# An antibody Fv against DsrF, side chain by side chain

Our starting design was an antibody Fv modelled against DsrF, an intracellular sulfur oxidation protein from Shewanella.

The target: MKKICVIFRKSPIGNTSSREGLDFAMLSASFEQEVSIIFTDEAVLHLLPEQQPELVGSKDYLSTFKALSLYDIDTVLVCQNSAVQFGITSKDFNFEAELASEKHIQTLIQQSNEVVVY

The starting design: VH: EVQLLESGGGLVQPGGSLRLSCAASGFTFSDYSMSWVRQAPGKGLEWVSSIYYKTGTAYYADSVKGRFTISRDNSKNTLYLQMNSLRAEDTAVYYCARIRHDDYSPGSGLDVWGQGTTVTVSS VL: QAVLTQPASLSASPGASASLTCTLRSGIDVDGYPIYWYQQKPGSPPQYLLRYETDSDKQQGSGVPSRFSGSKDASANAGILLISGLQSEDEADYYCMISKRLRQVFGGGTKLTVL

All structures were computed, and every binding change reflected a prediction model's assessment of the interface rather than a measurement. HC and LC mark the binder's heavy and light chains, each numbered sequentially; residues without either label belong to the target.

So how did the Fv sit? HC CDR-H2 lay along the target from Lys91 to Glu96, while HC CDR-H3 met Gln80, Thr89 and Ser90. LC CDR-L1 faced the helix carrying Lys103, His104 and Thr107, and LC CDR-L3 reached across the strands near Asp74 and Glu96.

## CDR-H3 and the light-chain loops

Trial 1 paired HC Ser105→His with LC Tyr33→Phe, and in the model this seemed strongly unfavorable to binding. The serine had only grazed Gln80 and Leu99, and the tyrosine had held no lasting contact. The variant could not be placed reliably, so the contacts offered no explanation, and the start remained our working design.

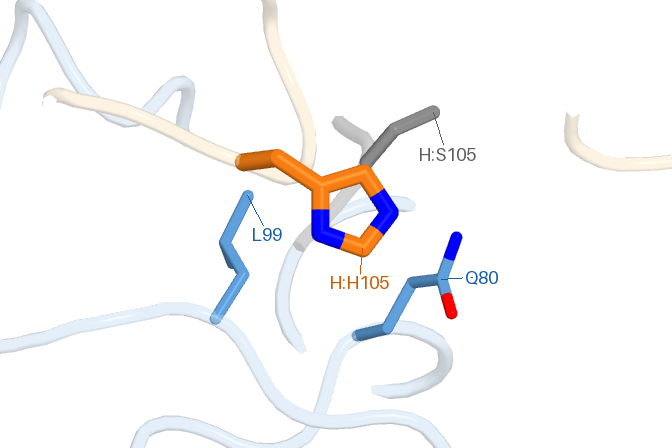
HC Ser105→His, overlaid on the earlier pose, with the old side chain gray, the new one orange, and target Gln80 and Leu99 blue. Throughout, dashed lines are the polar contacts of just the one model drawn; only those that persist from model to model count as bonds in the text.

In trial 2, our calculations indicated that LC Gly32→Asp with LC Arg101→Asn greatly favored complex formation. The aspartate kept glycine's backbone hydrogen bond to His104, adding a salt bridge to Lys103 and a hydrogen bond to Thr107. The asparagine traded arginine's salt bridge with Glu96 for a hydrogen bond and also bonded to the Val76 backbone. Nearby, LC Asp29 paired with Lys103, and LC Arg103 with Asp74. Better charge matching plausibly helped, though this trial alone could not divide the credit. Both edits entered the working design.

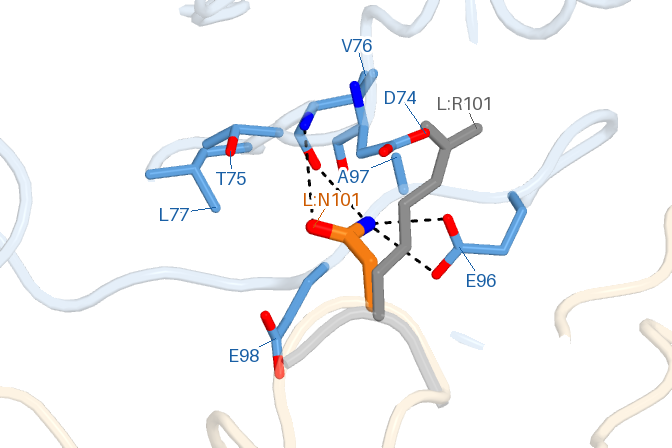
LC Arg101→Asn beside target Asp74, Val76, Glu96 and Glu98.

Once HC Tyr104→Leu and LC Asp32→His were made in trial 3, the predicted grip was far looser than the working design's. The tyrosine had rested against Ala83, Val84, Gly87 and Thr89, and the aspartate had complemented Lys103. No dependable pose emerged, and either loss could have been responsible.

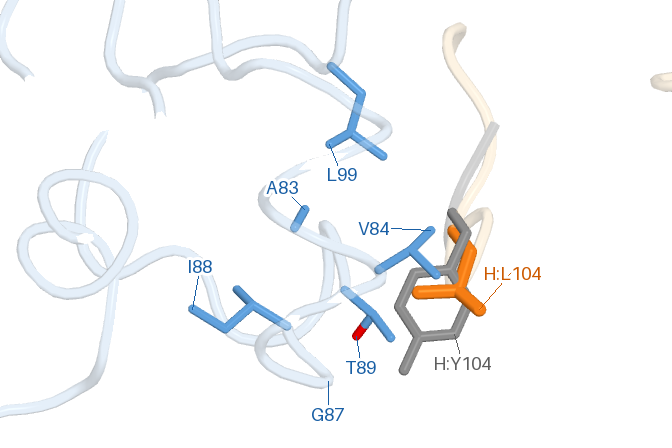
HC Tyr104→Leu among target Ala83, Val84, Gly87 and Thr89.

Trial 4, HC Gly107→Lys with LC Ser99→Thr, was computed to be highly detrimental to binding. Both original residues had just brushed Glu98. Perhaps larger side chains lacked room there, but the model settled on no clear arrangement that could show it.

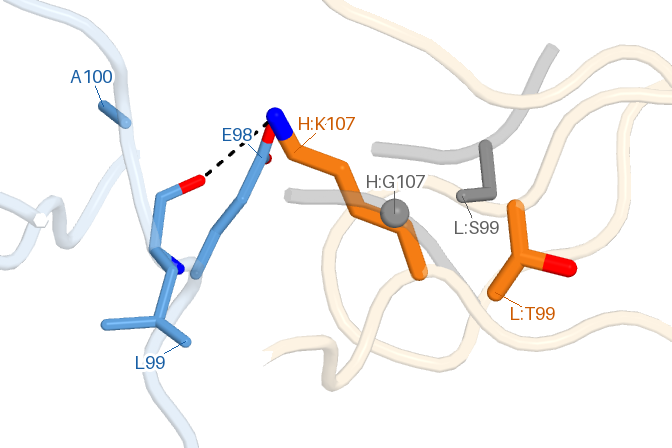
HC Gly107→Lys and LC Ser99→Thr near target Glu98, Leu99 and Ala100.

Now, when it came to LC Arg103→Asn in trial 5, predicted binding got worse. Arginine had formed a salt bridge with Asp74, whereas the shorter, neutral asparagine made no consistent contact. LC Asn101 also lost its hydrogen bonds to Val76 and Glu96, suggesting that the charge pair had steadied the loop.

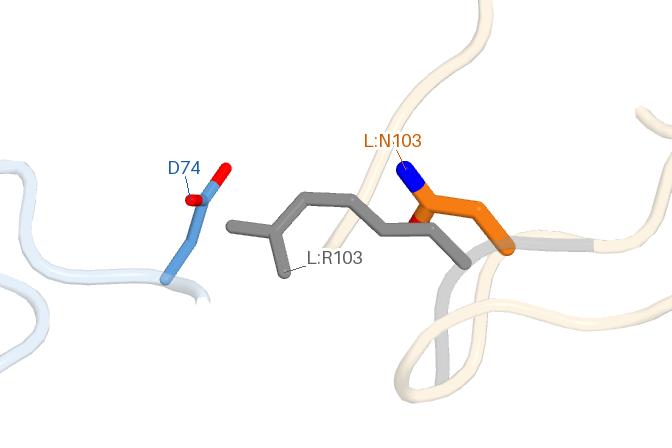
LC Arg103→Asn opposite target Asp74.

With HC Ser105→Met and LC Asp32→His in trial 6, the Fv was expected to bind much less tightly. The serine had made only glancing contact, while the aspartate had engaged Lys103, His104 and Thr107. The new pose was uncertain. Histidine had now appeared in two large setbacks, but always alongside another edit.

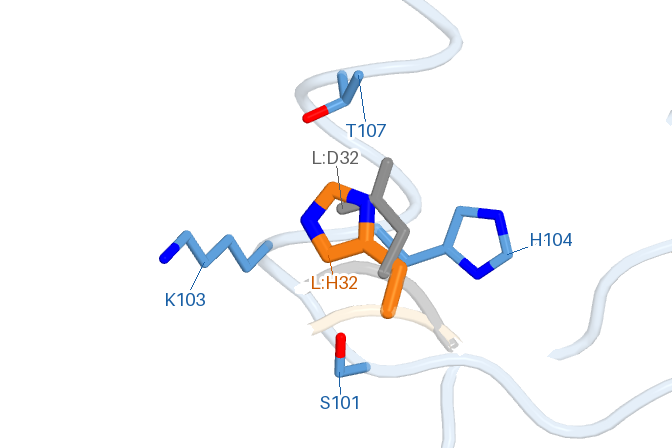
LC Asp32→His beside target Lys103, His104 and Thr107.

## The Lys103 helix and the neighboring strands

In trial 7, LC Asp32→Phe with LC Tyr33→Leu appeared very unfavorable to modelled binding. Phenylalanine still lay against Lys103, His104 and Thr107, but without the salt bridge or hydrogen bonds. Leucine lost tyrosine's contact with His104, and LC Asp29 lost its own bridge to Lys103. Packing alone apparently could not replace the polar interactions.

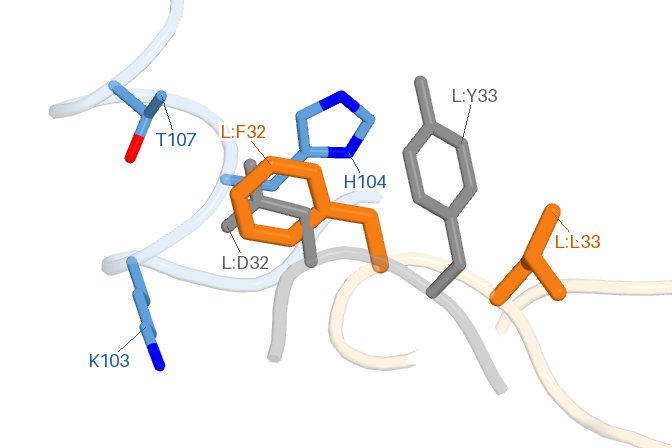
LC Asp32→Phe and LC Tyr33→Leu facing target Lys103, His104 and Thr107.

For trial 8, the calculations indicated that LC Lys100→Arg favored complex formation. Lysine had skimmed Thr75 and Glu98, and arginine merely skimmed Glu98, so the contacts did not explain the gain. The edit was carried forward.

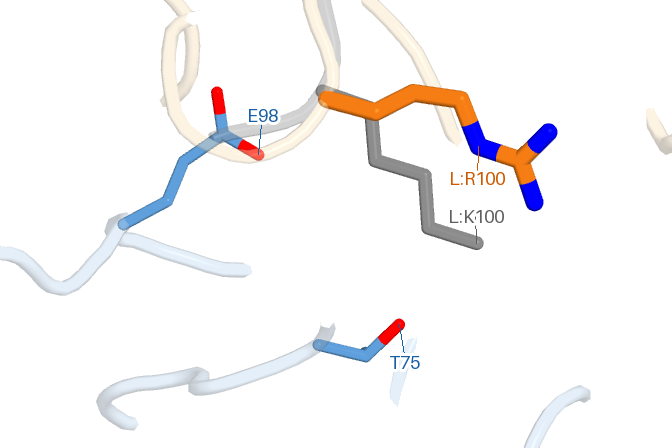
LC Lys100→Arg near target Thr75 and Glu98.

Once LC Asn101→Arg was made in trial 9, the Fv was predicted to hold the target far more loosely. Arginine regained its salt bridge with Glu96 but gave up the bond to the Val76 backbone. Meanwhile, LC Asp32 lost its hydrogen bond to Thr107, and LC Arg103 its packing against Asp74. The long side chain may have unsettled its neighbors at a cost the salt bridge could not repay.

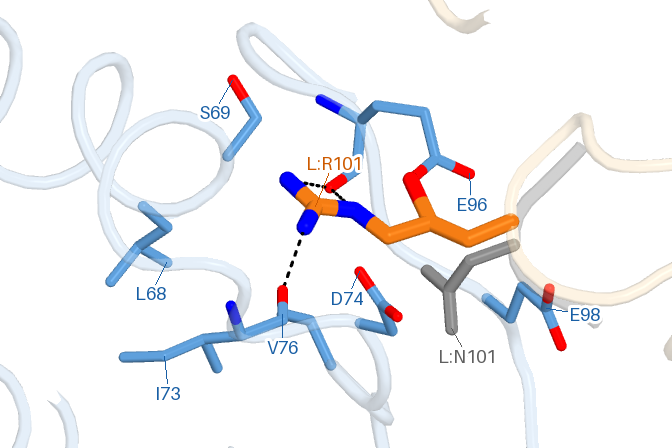
LC Asn101→Arg among target Ile73, Val76, Glu96 and Glu98.

Trial 10, LC Asp32→Tyr alone, was predicted to be severely detrimental relative to the working design. Aspartate's hold on the helix gave way to no trustworthy pose. This isolated the position and suggested a need for a small acid beside Lys103, something glycine, histidine, phenylalanine and tyrosine could not supply.

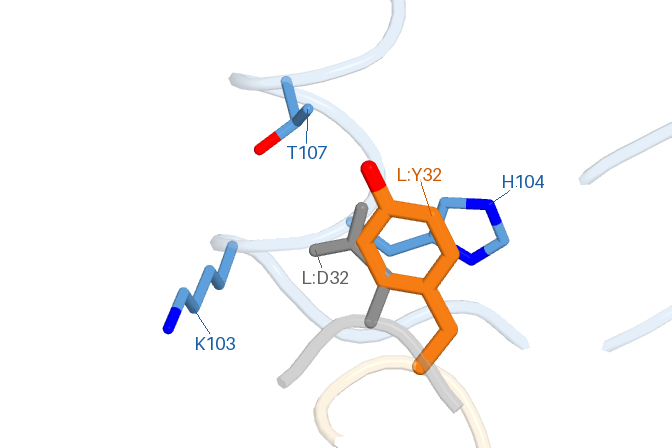
LC Asp32→Tyr facing target Lys103, His104 and Thr107.

As for trial 11, LC Glu53→Tyr with LC Arg100→Gly, computed binding got better. Glutamate had lacked a regular partner, and tyrosine only brushed Gln80 and Ser101; glycine, like arginine, scarcely met Glu98. Elsewhere, the HC Gly107 backbone gained a hydrogen bond to Glu98, while some other HC contacts disappeared. No contact clearly explained the gain, and neither edit could claim it alone. Both joined the working design.

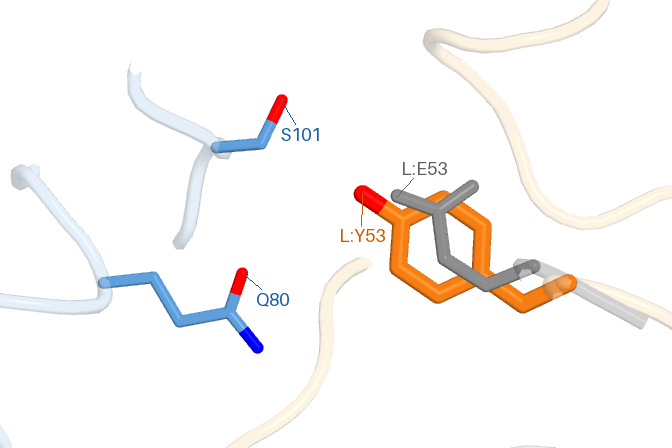
LC Glu53→Tyr near target Gln80 and Ser101.

## The Glu96 loop and CDR-L1

With HC Tyr52→Trp in trial 12, the Fv was expected to bind about as tightly as before. Tyrosine had hydrogen-bonded to the Phe93 backbone and leaned on Phe95 and Glu96. Tryptophan lost that bond but spread along Phe93 through Glu96, perhaps an even trade. The tyrosine stayed.

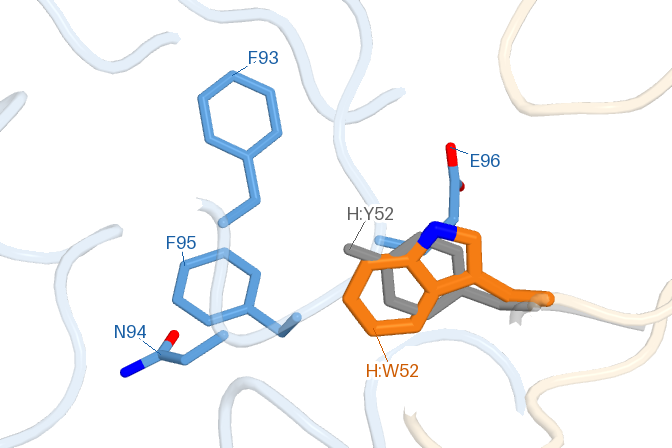
HC Tyr52→Trp along target Phe93, Asn94, Phe95 and Glu96.

In trial 13, LC Tyr33→Val seemed largely inconsequential for predicted binding and was not kept. The ring's contact with His104 vanished, apparently at little cost. That cast suspicion on the accompanying edits in trials 1 and 7, although the substitutions and backgrounds differed.

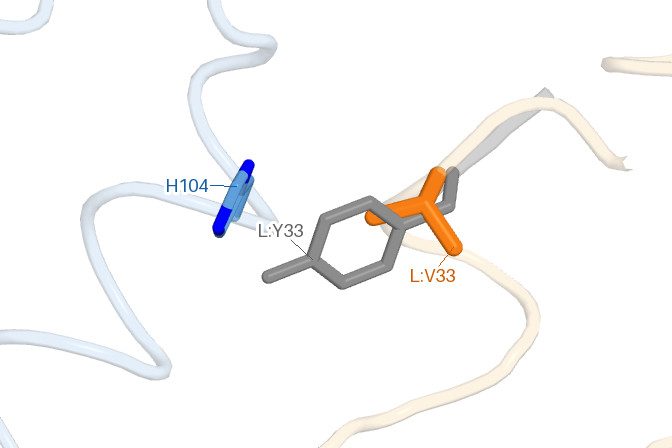
LC Tyr33→Val beside target His104.

Trial 14 repeated LC Asn101→Arg in the newer working design, and our calculations indicated that it strongly disfavored complex formation. Arginine bonded to the Ile73 and Glu96 backbones instead of that of Val76, this time without a salt bridge. HC Lys54 also lost its hold on Lys91 and Phe93. Again, the disturbance seemed to spread beyond the edited residue.

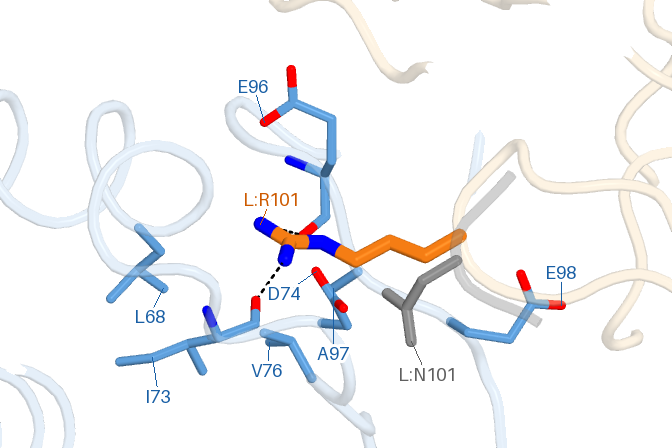
LC Asn101→Arg with target Ile73, Asp74, Val76 and Glu96.

Once LC Asp31→Asn was made in trial 15, the modelled grip was about unchanged. The aspartate had touched Lys103 without forming a salt bridge, which may explain why losing that contact mattered little. The hydrogen bond from LC Asp32 to Thr107 also went, so it appeared dispensable. The working design stood.

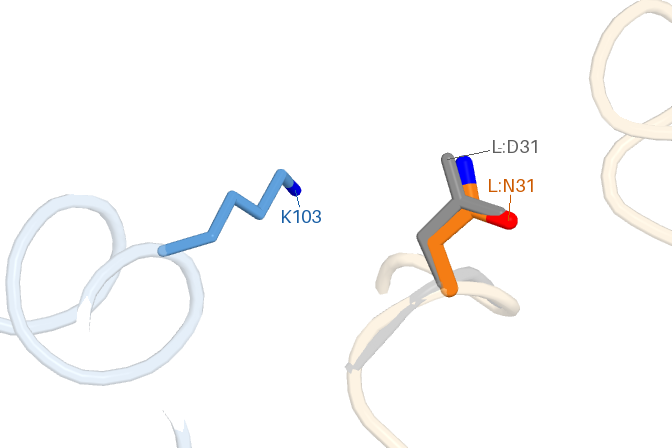
LC Asp31→Asn near target Lys103.

Trial 16, HC Thr57→Gly with HC Gly107→Leu, was predicted to be very detrimental to binding. Threonine had lightly met Lys66 and Ser69, and its replacement made a backbone hydrogen bond to Glu96, while HC Tyr59 and LC Asn101 lost their bonds to that residue. Leucine pressed against Glu98 but lacked glycine's backbone bond to it. Either rearrangement could have done the damage.

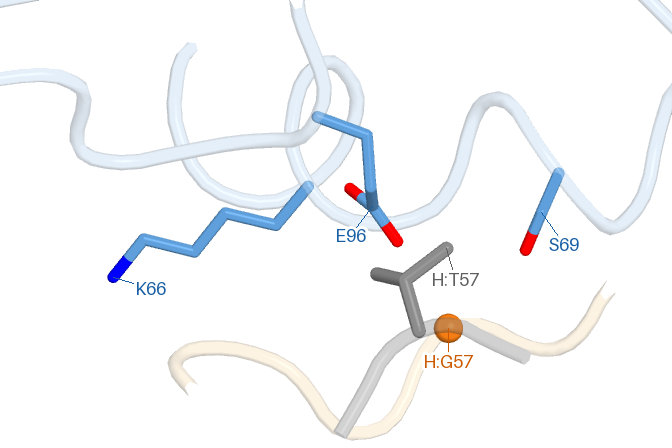
HC Thr57→Gly with target Lys66, Ser69 and Glu96.

## The whole interface

The best design was the one from trial 11, predicted to bind far better than the start, with a confidently modelled interface. Relative to the start, it carried LC Gly32→Asp, LC Glu53→Tyr, LC Lys100→Gly and LC Arg101→Asn.

Its sequence: VH: EVQLLESGGGLVQPGGSLRLSCAASGFTFSDYSMSWVRQAPGKGLEWVSSIYYKTGTAYYADSVKGRFTISRDNSKNTLYLQMNSLRAEDTAVYYCARIRHDDYSPGSGLDVWGQGTTVTVSS VL: QAVLTQPASLSASPGASASLTCTLRSGIDVDDYPIYWYQQKPGSPPQYLLRYYTDSDKQQGSGVPSRFSGSKDASANAGILLISGLQSEDEADYYCMISGNLRQVFGGGTKLTVL

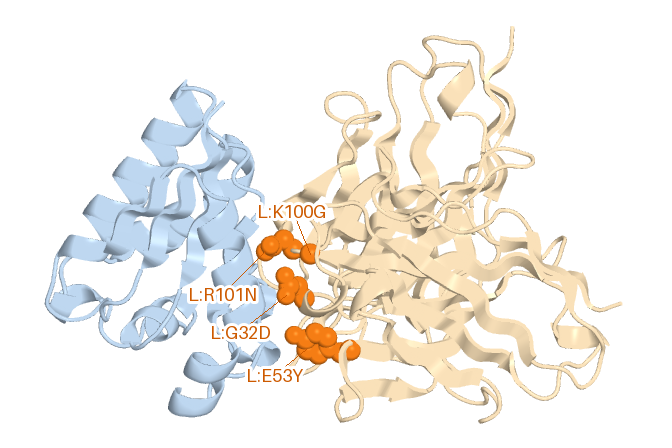
The final complex, with the target pale blue, the binder pale orange, and side chains differing from the start as orange spheres.

So what did this target want? The predictions favored a small acid at LC 32 facing Lys103, a compact amide at LC 101 between Val76 and Glu96, and a long, positive side chain at LC 103 reaching Asp74. They also favored LC Tyr53 and LC Gly100 as a pair. The HC loops supplied backbone hydrogen bonds and aromatic packing, with either tyrosine or tryptophan acceptable at HC 52, while LC 31 and LC 33 tolerated the single edits tried.

The predictions argued against aromatic rings at LC 32, arginine at LC 101 and loss of the charge at LC 103. More tentatively, since these positions changed only in paired edits, they favored keeping HC Thr57, the ring of HC Tyr104, and the small HC Ser105 and HC Gly107.